Side-chain substitutions in a minibinder against a bacterial DM2 domain-containing protein

The target is a DM2 domain-containing protein from bacteria.

Target sequence: MANSALNQKLTPSRKLADVLGSSDPVSRAEAVKGLWDYVKKQDLQNPENRREILADDKLRPLFGKDKISMFEVGGIINSNLEGSKKSSGKKAA

Starting binder sequence: RNYYADMTADEVREKTAEFAAQMNVIFQEEIREAGEAERRDIEEVQEDFNQGLRDERARLVAEAEAREQ

Folding the sequences together gives this model.
């Protein structure tokens, strides 16, 4: 699937960059993988329900709550990548 | 309030499919590296994710179609 929006490098928000460990531009796919890698490294999946991700101190500002479902990851990532053509480019949450 | 709020129904379908593909690649990487018992747990998470995403996509598409009226 040759969708340039998926491969486009976008600037992460401060909250997302903190989690990724870098402010360098990333594609949406790279951001999803980076967040997931962080979750696995910090062991933040709920052991009783592995589709739930628990927020640590870095994720809490990004999630806005103490836990999310895996279904919410895409929306959180997309809301925290600046420079999309739908925005004027200065949305820091 | 979310990323999908201004999209057409076709864009919602496309973007949710892209997200699903990304997550399913991640699940397959985890399954490849997992032990046998952990693999089944990850497969259950993957199945739950895919079913839940179909439901969420249907809701988002319905909202987009309502806006297009």
């Amino acid at each position: 699937m040759a969708n340039s929006a998926l491969n486009q490098k976008l600037t992460p928000s401060r909250k997302l960059a903190d989690v990724l460990g870098s402010s360098d531009p990333v594609s949406r796919a790279e951001a999803v993988k980076g967040l997931w890698d962080y979750v696995k490294k910090q062991d933040l999946q709920n052991p009783e329900n592995r589709r739930e991700i628990l927020a640590d101190d870095k994720l809490r500002p990004l999630f806005g709550k103490d836990k999310i479902s895996m279904f919410e990851v895409g929306g959180i990532i997309n809301s925290n990548l600046e420079g999309s053509k739908k925005s004027s480019g200065k949305k820091a949450a | 309030r979310n990323y999908y709020a201004d999209m057409t129904a076709d864009e919602v379908r496309e973007k949710t499919a892209e997200f699903a593909a990304q997550m399913n690649v991640i699940f397959q990487e985890e399954i490849r590296e997992a032990g046998e018992a952990e693999r089944r747990d990850i497969e259950e998470v993957q199945e739950d994710f895919n079913q839940g995403l179909r439901d969420e996509r249907a809701r988002l598409v319905a909202e987009a179609e309502a806006r297009e009226q």

All structures here are computed, and the effects on binding are estimates drawn from them that no experiment has tested.

The first step changes Tyr3 to Pro in the binder's opening loop, a substitution predicted to compromise affinity. Tyr3 rests against the target's Asn78, whereas the proline variant cannot be placed reliably on the target. Losing the aromatic ring or stiffening the loop could be responsible. The starting design remains the current lead.

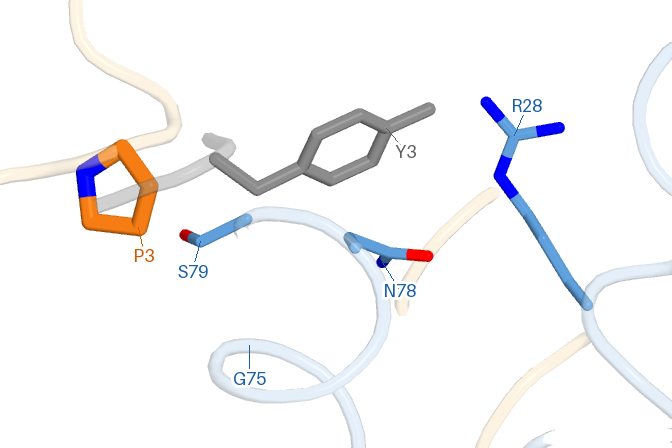
Tyr3 to Pro is overlaid on the earlier pose, with the old side chain gray, the new one orange, and target residues Arg28, Gly75, Asn78 and Ser79 blue. Each close-up shows one of several predicted models, with close polar atoms joined by dashes; the text counts only contacts that most of the models share.

With Glu30 changed to Arg in helix 1, the binder is expected to underperform the current lead. Glu30 hydrogen bonds to the target's Trp36 and lies against its Lys40. The variant has no dependable pose, but a positive arginine would plausibly be repelled by that lysine.

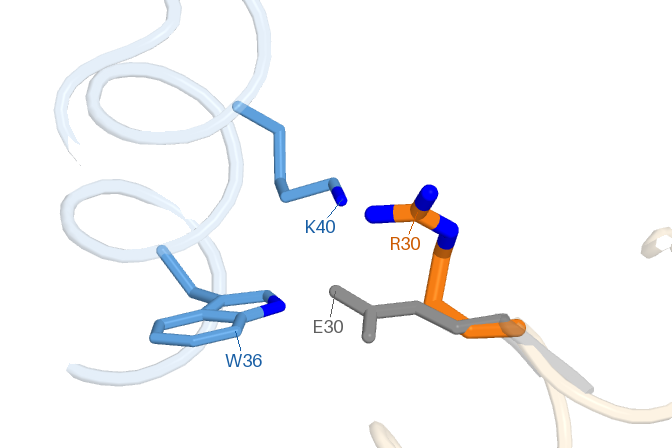
Glu30 to Arg is overlaid on the earlier pose beside target Trp36 and Lys40.

Changing Glu18 to Gln in helix 1 seems to do nothing for predicted binding, and it is not kept. Contact with the target's Leu6 gives way to a hydrogen bond with its Arg28, while binder Val45 picks up target Trp36. The gains and the loss may simply cancel.

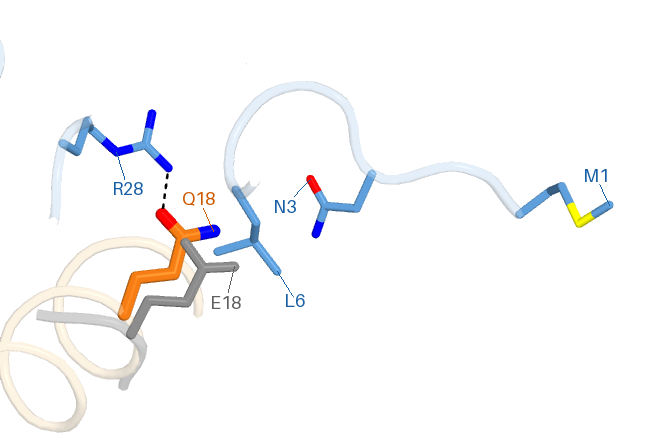
Glu18 to Gln is shown with target Met1, Asn3, Leu6 and Arg28.

After Val45 to Gln in helix 2, the modeled interface is far more stable, and this variant becomes the current lead. Valine sits against the target's Arg50 and Met70; glutamine keeps the Arg50 contact and hydrogen bonds to target Lys40. A longer side chain with an amide tip probably suits these polar neighbors. The whole binder also shifts, its Glu18 leaving target Leu6 and its Asp48 no longer packing against target Arg51, so the gain may involve more than one bond.

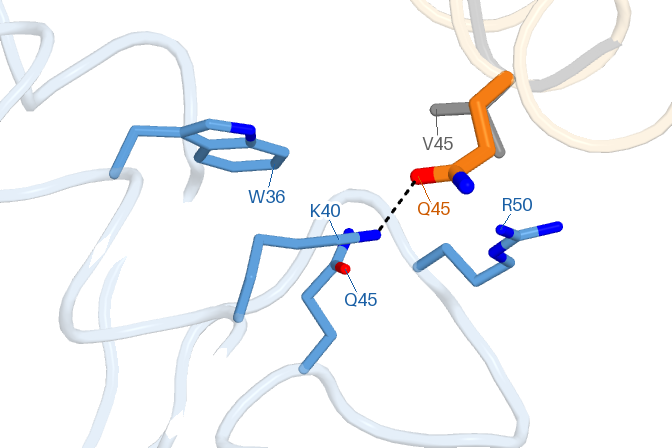
Val45 to Gln is shown near target Trp36, Lys40, Gln45 and Arg50, with the old binder overlaid on the new pose.

The Asp55 to Glu substitution in helix 2 leaves predicted affinity about where it was. Aspartate has no lasting partner on the target, and the longer glutamate reaches a salt bridge with Arg51 there. Binder Gln45 gains a hydrogen bond to the target's own Gln45, but binder Tyr3 loses one to target Asn78. Exposed salt bridges often add little because water competes for both charges. The current lead stands.

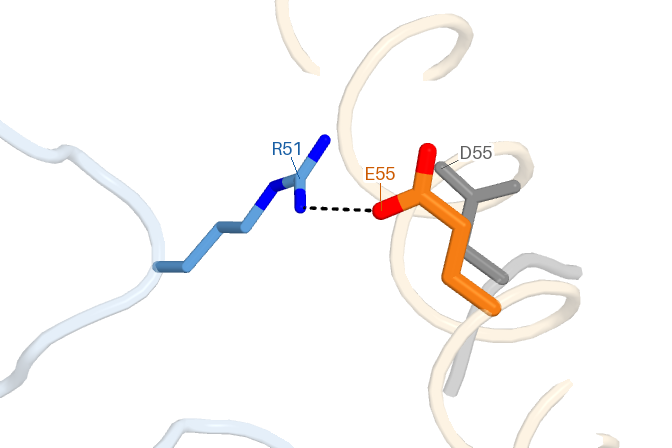
Asp55 to Glu is shown with target Arg51.

With both Phe27 to Ser and Asp41 to Ala, the binder is expected to fall far behind the current lead. Phe27 in helix 1 leans on the target's Trp36, and Asp41 in helix 2 forms a salt bridge with its Arg50. The variant gives up both the ring and the charge, and its placement is uncertain. This step cannot tell us which loss matters more.

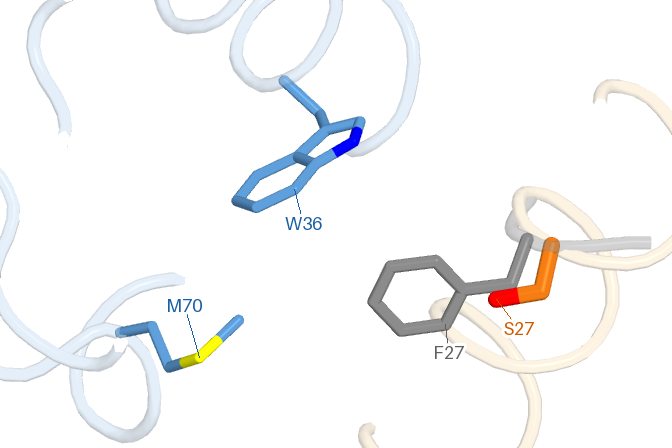
Phe27 to Ser is overlaid on the earlier pose beside target Trp36 and Met70.

The Gly52 to Trp change in helix 2 seems to hurt predicted binding. Glycine only grazes the target's Arg51 and Phe71, while tryptophan presses on both, along with Ser69 and Met70. Target Phe71 gains binder Tyr4, Thr16 and Leu60 as neighbors but loses binder Phe49. The added contacts apparently fail to repay the disturbance to existing packing.

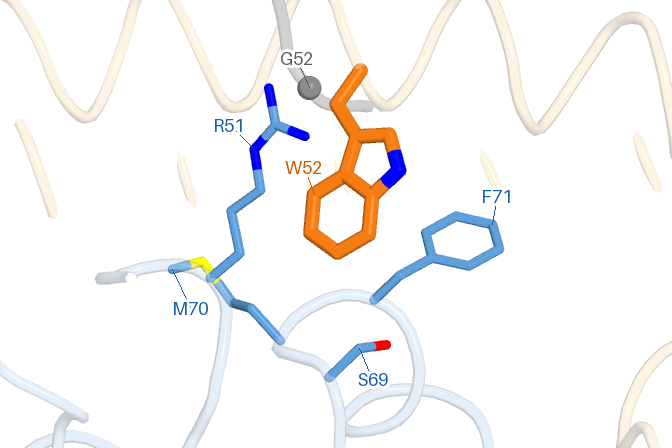
Gly52 to Trp is shown with target Arg51, Ser69, Met70 and Phe71.

After Gly52 to Asp, the interface is predicted to be far less stable. No trustworthy pose emerges, although the target's Arg51 offers an opposite charge nearby. One reading is that room is scarce here, and that a carboxylate beside the target's nonpolar Phe71 adds a further cost. Glycine stays.

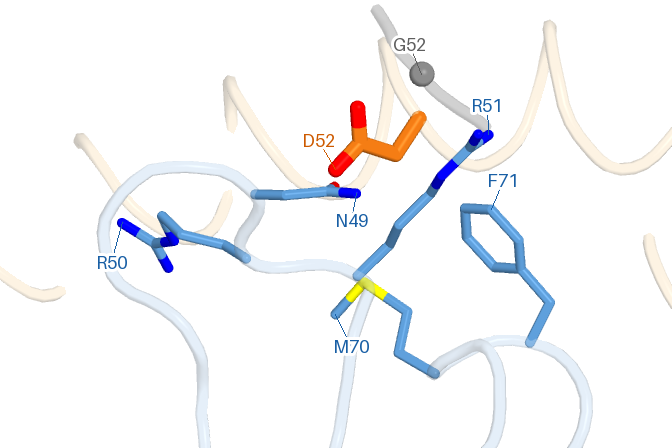
Gly52 to Asp is shown with target Asn49, Arg50, Arg51, Met70 and Phe71.

The Leu53 to Met substitution in helix 2 boosts predicted affinity and joins the current lead. Both side chains contact the target's Phe71, but the flexible, unbranched methionine may fit the ring more closely. The hydrogen bond between binder Gln45 and target Gln45 also appears, though it brought no net gain when it accompanied Asp55 to Glu.

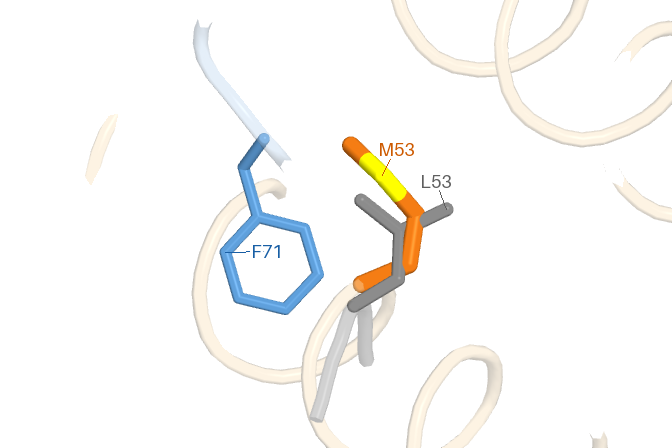
Leu53 to Met is shown with target Phe71.

With its Gln45 changed to Ile, the binder is expected to trail the current lead by a wide margin. Glutamine lies against the target's Trp36 and Arg50 and hydrogen bonds to its Gln45. Isoleucine has no polar tip and merely brushes Arg50. Binder Asp41 also loses its salt bridge to target Arg50, and binder Asp48 its backbone hydrogen bond with target Arg51, suggesting that glutamine supports a wider polar network.

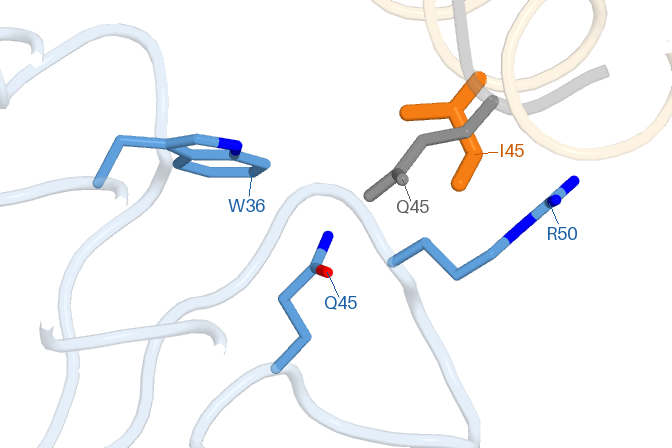
Binder Gln45 to Ile is shown with target Trp36, Gln45 and Arg50.

Changing Gln22 to Ile together with Asp55 to Glu seems to help predicted binding, and both are carried forward. In helix 1, Gln22 contacts only the target's Ala29, whereas isoleucine covers the hydrophobic patch of Leu6, Ala29 and Val32. Binder Phe19 gains target Val32 and loses target Phe71, and Glu55 again pairs with target Arg51. Since Asp55 to Glu alone was neutral in an earlier lead, Ile22 is the likelier contributor, but it is not tested by itself.

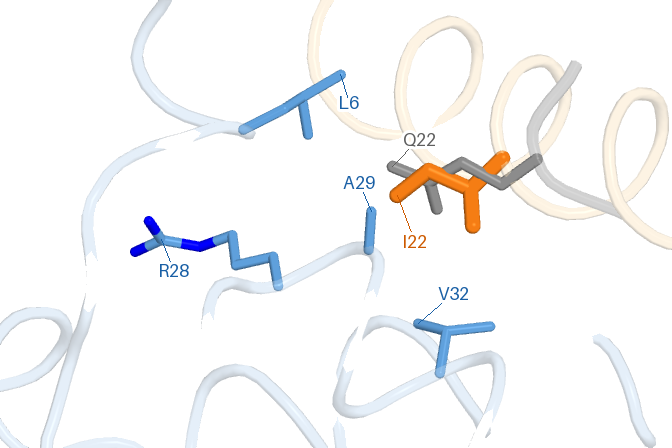
Gln22 to Ile is shown with target Leu6, Arg28, Ala29 and Val32.

After Gly52 to Ala, the modeled interface is less stable. The methyl group settles against the target's Arg51, but binder Gln45 loses target Arg50 and binder Phe49 again loses target Phe71. Alanine normally suits a helix better than glycine, so this result, alongside tryptophan and aspartate, suggests that the helix passes too close to the target for a side chain.

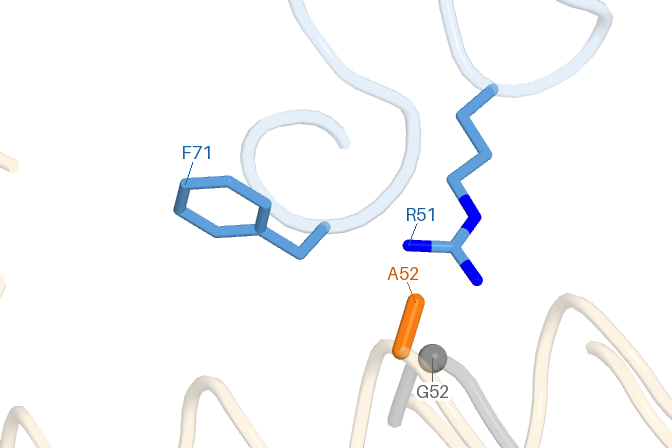
Gly52 to Ala is shown with target Arg51 and Phe71.

The Glu44 to Val substitution in helix 2 has little effect on predicted affinity and is not adopted. Glutamate only skims the target's Arg50, and valine finds no steady partner. Although binder Gln45 loses contact with target Trp36, position 44 itself looks peripheral.

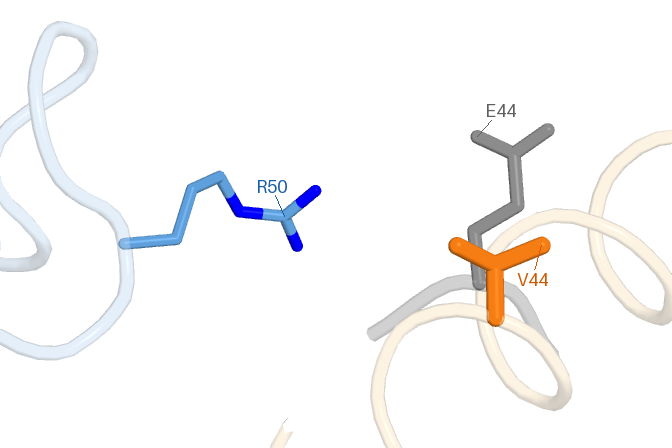
Glu44 to Val is shown with target Arg50.

With Tyr4 changed to Asn in the opening loop, the binder is expected to underperform the current lead. Tyrosine lightly touches the target's Phe71 and Gly75, and asparagine just reaches its Asn78. These faint contacts do not explain the result, though the salt bridge lost between binder Glu30 and target Lys40 may contribute.

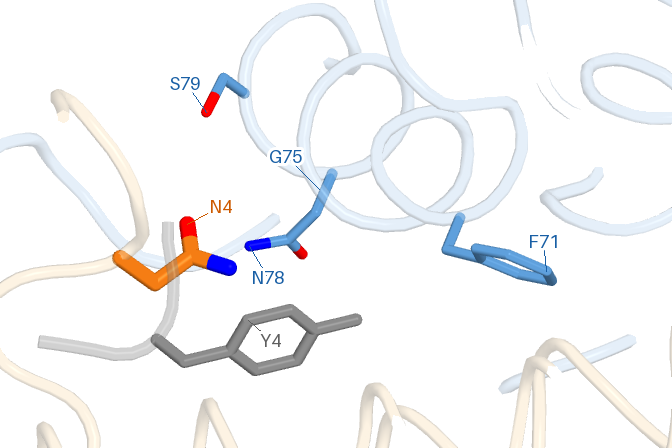
Tyr4 to Asn is shown with target Phe71, Gly75, Asn78 and Ser79.

The Glu29 to Asp change in helix 1 seems to make no difference to predicted binding. Glutamate has only marginal contact with the target's Lys33, and the shorter aspartate has no consistent contact, so there is probably little to lose. Glu29 is retained.

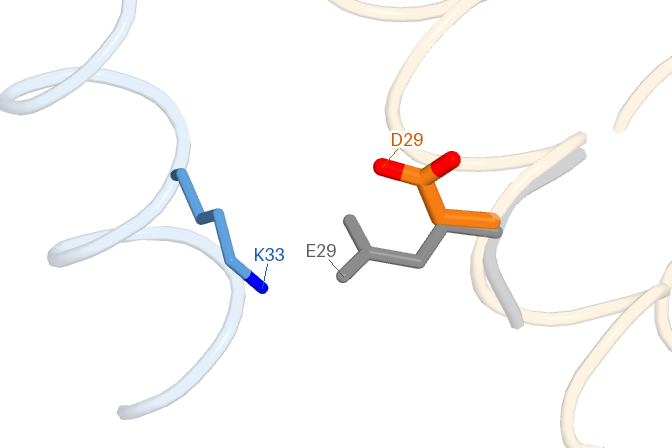
Glu29 to Asp is shown with target Lys33.

After Phe49 to Leu in helix 2, the interface is predicted to be less stable. Leucine still meets the target's Met70 and Phe71, but binder Glu30 loses its salt bridge to target Lys40, and binder Gln45 parts from target Trp36 and Gln45. The larger aromatic ring may seat the binder so that these other contacts can form.

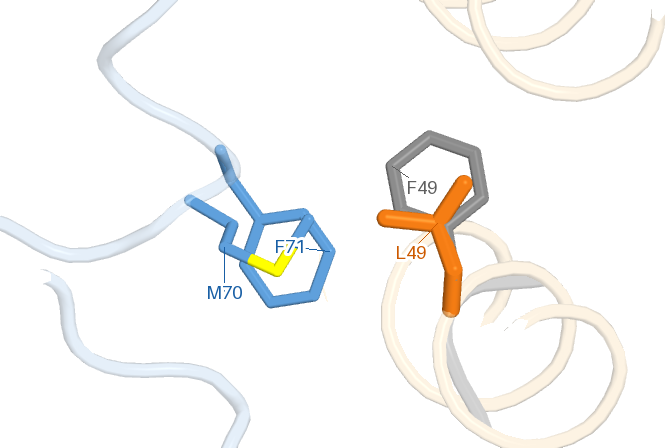
Phe49 to Leu is shown with target Met70 and Phe71.

The binder's Gln45 to Thr substitution severely compromises predicted affinity. Threonine hardly reaches the target's Arg50 and makes neither of glutamine's contacts with target Trp36 and Gln45. Polarity alone therefore seems insufficient. Valine, isoleucine and threonine all branch near the backbone, and none carries a hydrogen-bonding group as far out as glutamine does.

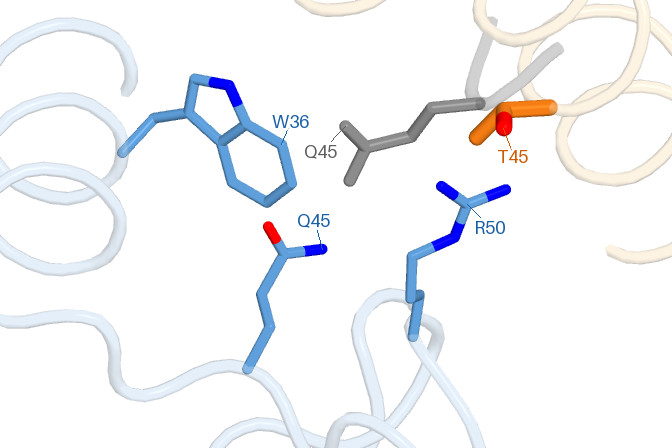
Binder Gln45 to Thr is shown with target Trp36, Gln45 and Arg50.

With both Arg1 to Lys and Glu56 to Asp, the binder is expected to fall short of the current lead. At the start of the chain, a glancing contact with the target's Glu72 gives way to a hydrogen bond with the backbone of its Gly64. In helix 2, either acid at position 56 lies against target Phe71. The contacts offer no clear explanation, and neither substitution can be singled out.

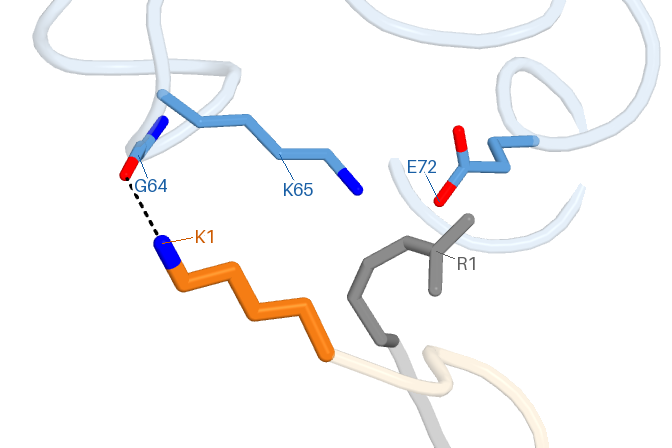
Arg1 to Lys is shown with target Gly64, Lys65 and Glu72.

The best design overall carries Val45 to Gln, Leu53 to Met, Gln22 to Ile and Asp55 to Glu. It is predicted to bind far better than the starting design, and its interface is modeled with confidence.

Final binder sequence: RNYYADMTADEVREKTAEFAAIMNVIFQEEIREAGEAERRDIEEQQEDFNQGMREERARLVAEAEAREQ

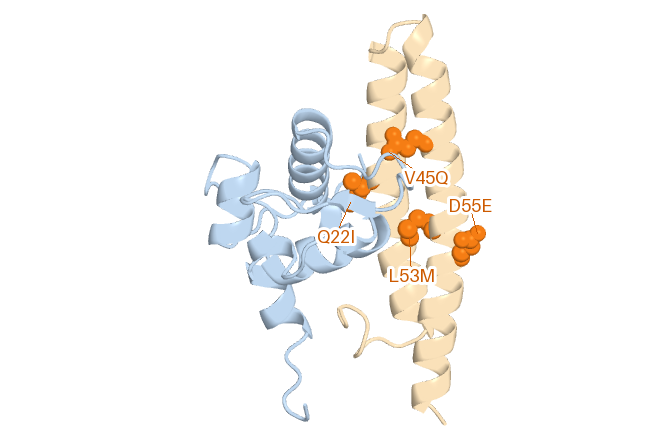
The final complex is shown with the target pale blue, the binder pale orange, and the side chains that differ from the start as orange spheres.

Against this target, the predictions favor hydrophobic packing bordered by polar side chains with enough reach. On binder helix 1, nonpolar Phe19, Ile22, Met23, Ile26 and Phe27 cover the target surface around Leu6, Ala29, Val32 and Trp36, though not all are tested individually. On helix 2, an aromatic ring at 49 and methionine at 53 suit the target's Met70 and Phe71 patch. The clearest polar preference is glutamine at binder position 45, beside target Trp36, Gln45 and Arg50. Acidic binder residues at 30, 41, 48 and 55 complement the target's Lys40, Arg50 and Arg51.

The predictions disfavor side chains at binder position 52, branching near the backbone at 45, arginine at 30, and the joint loss of Phe27 and Asp41. They also prefer tyrosine to proline at 3 and to asparagine at 4, while positions 18, 29 and 44 tolerate the substitutions tried. An added contact is most promising when it leaves the surrounding interactions intact.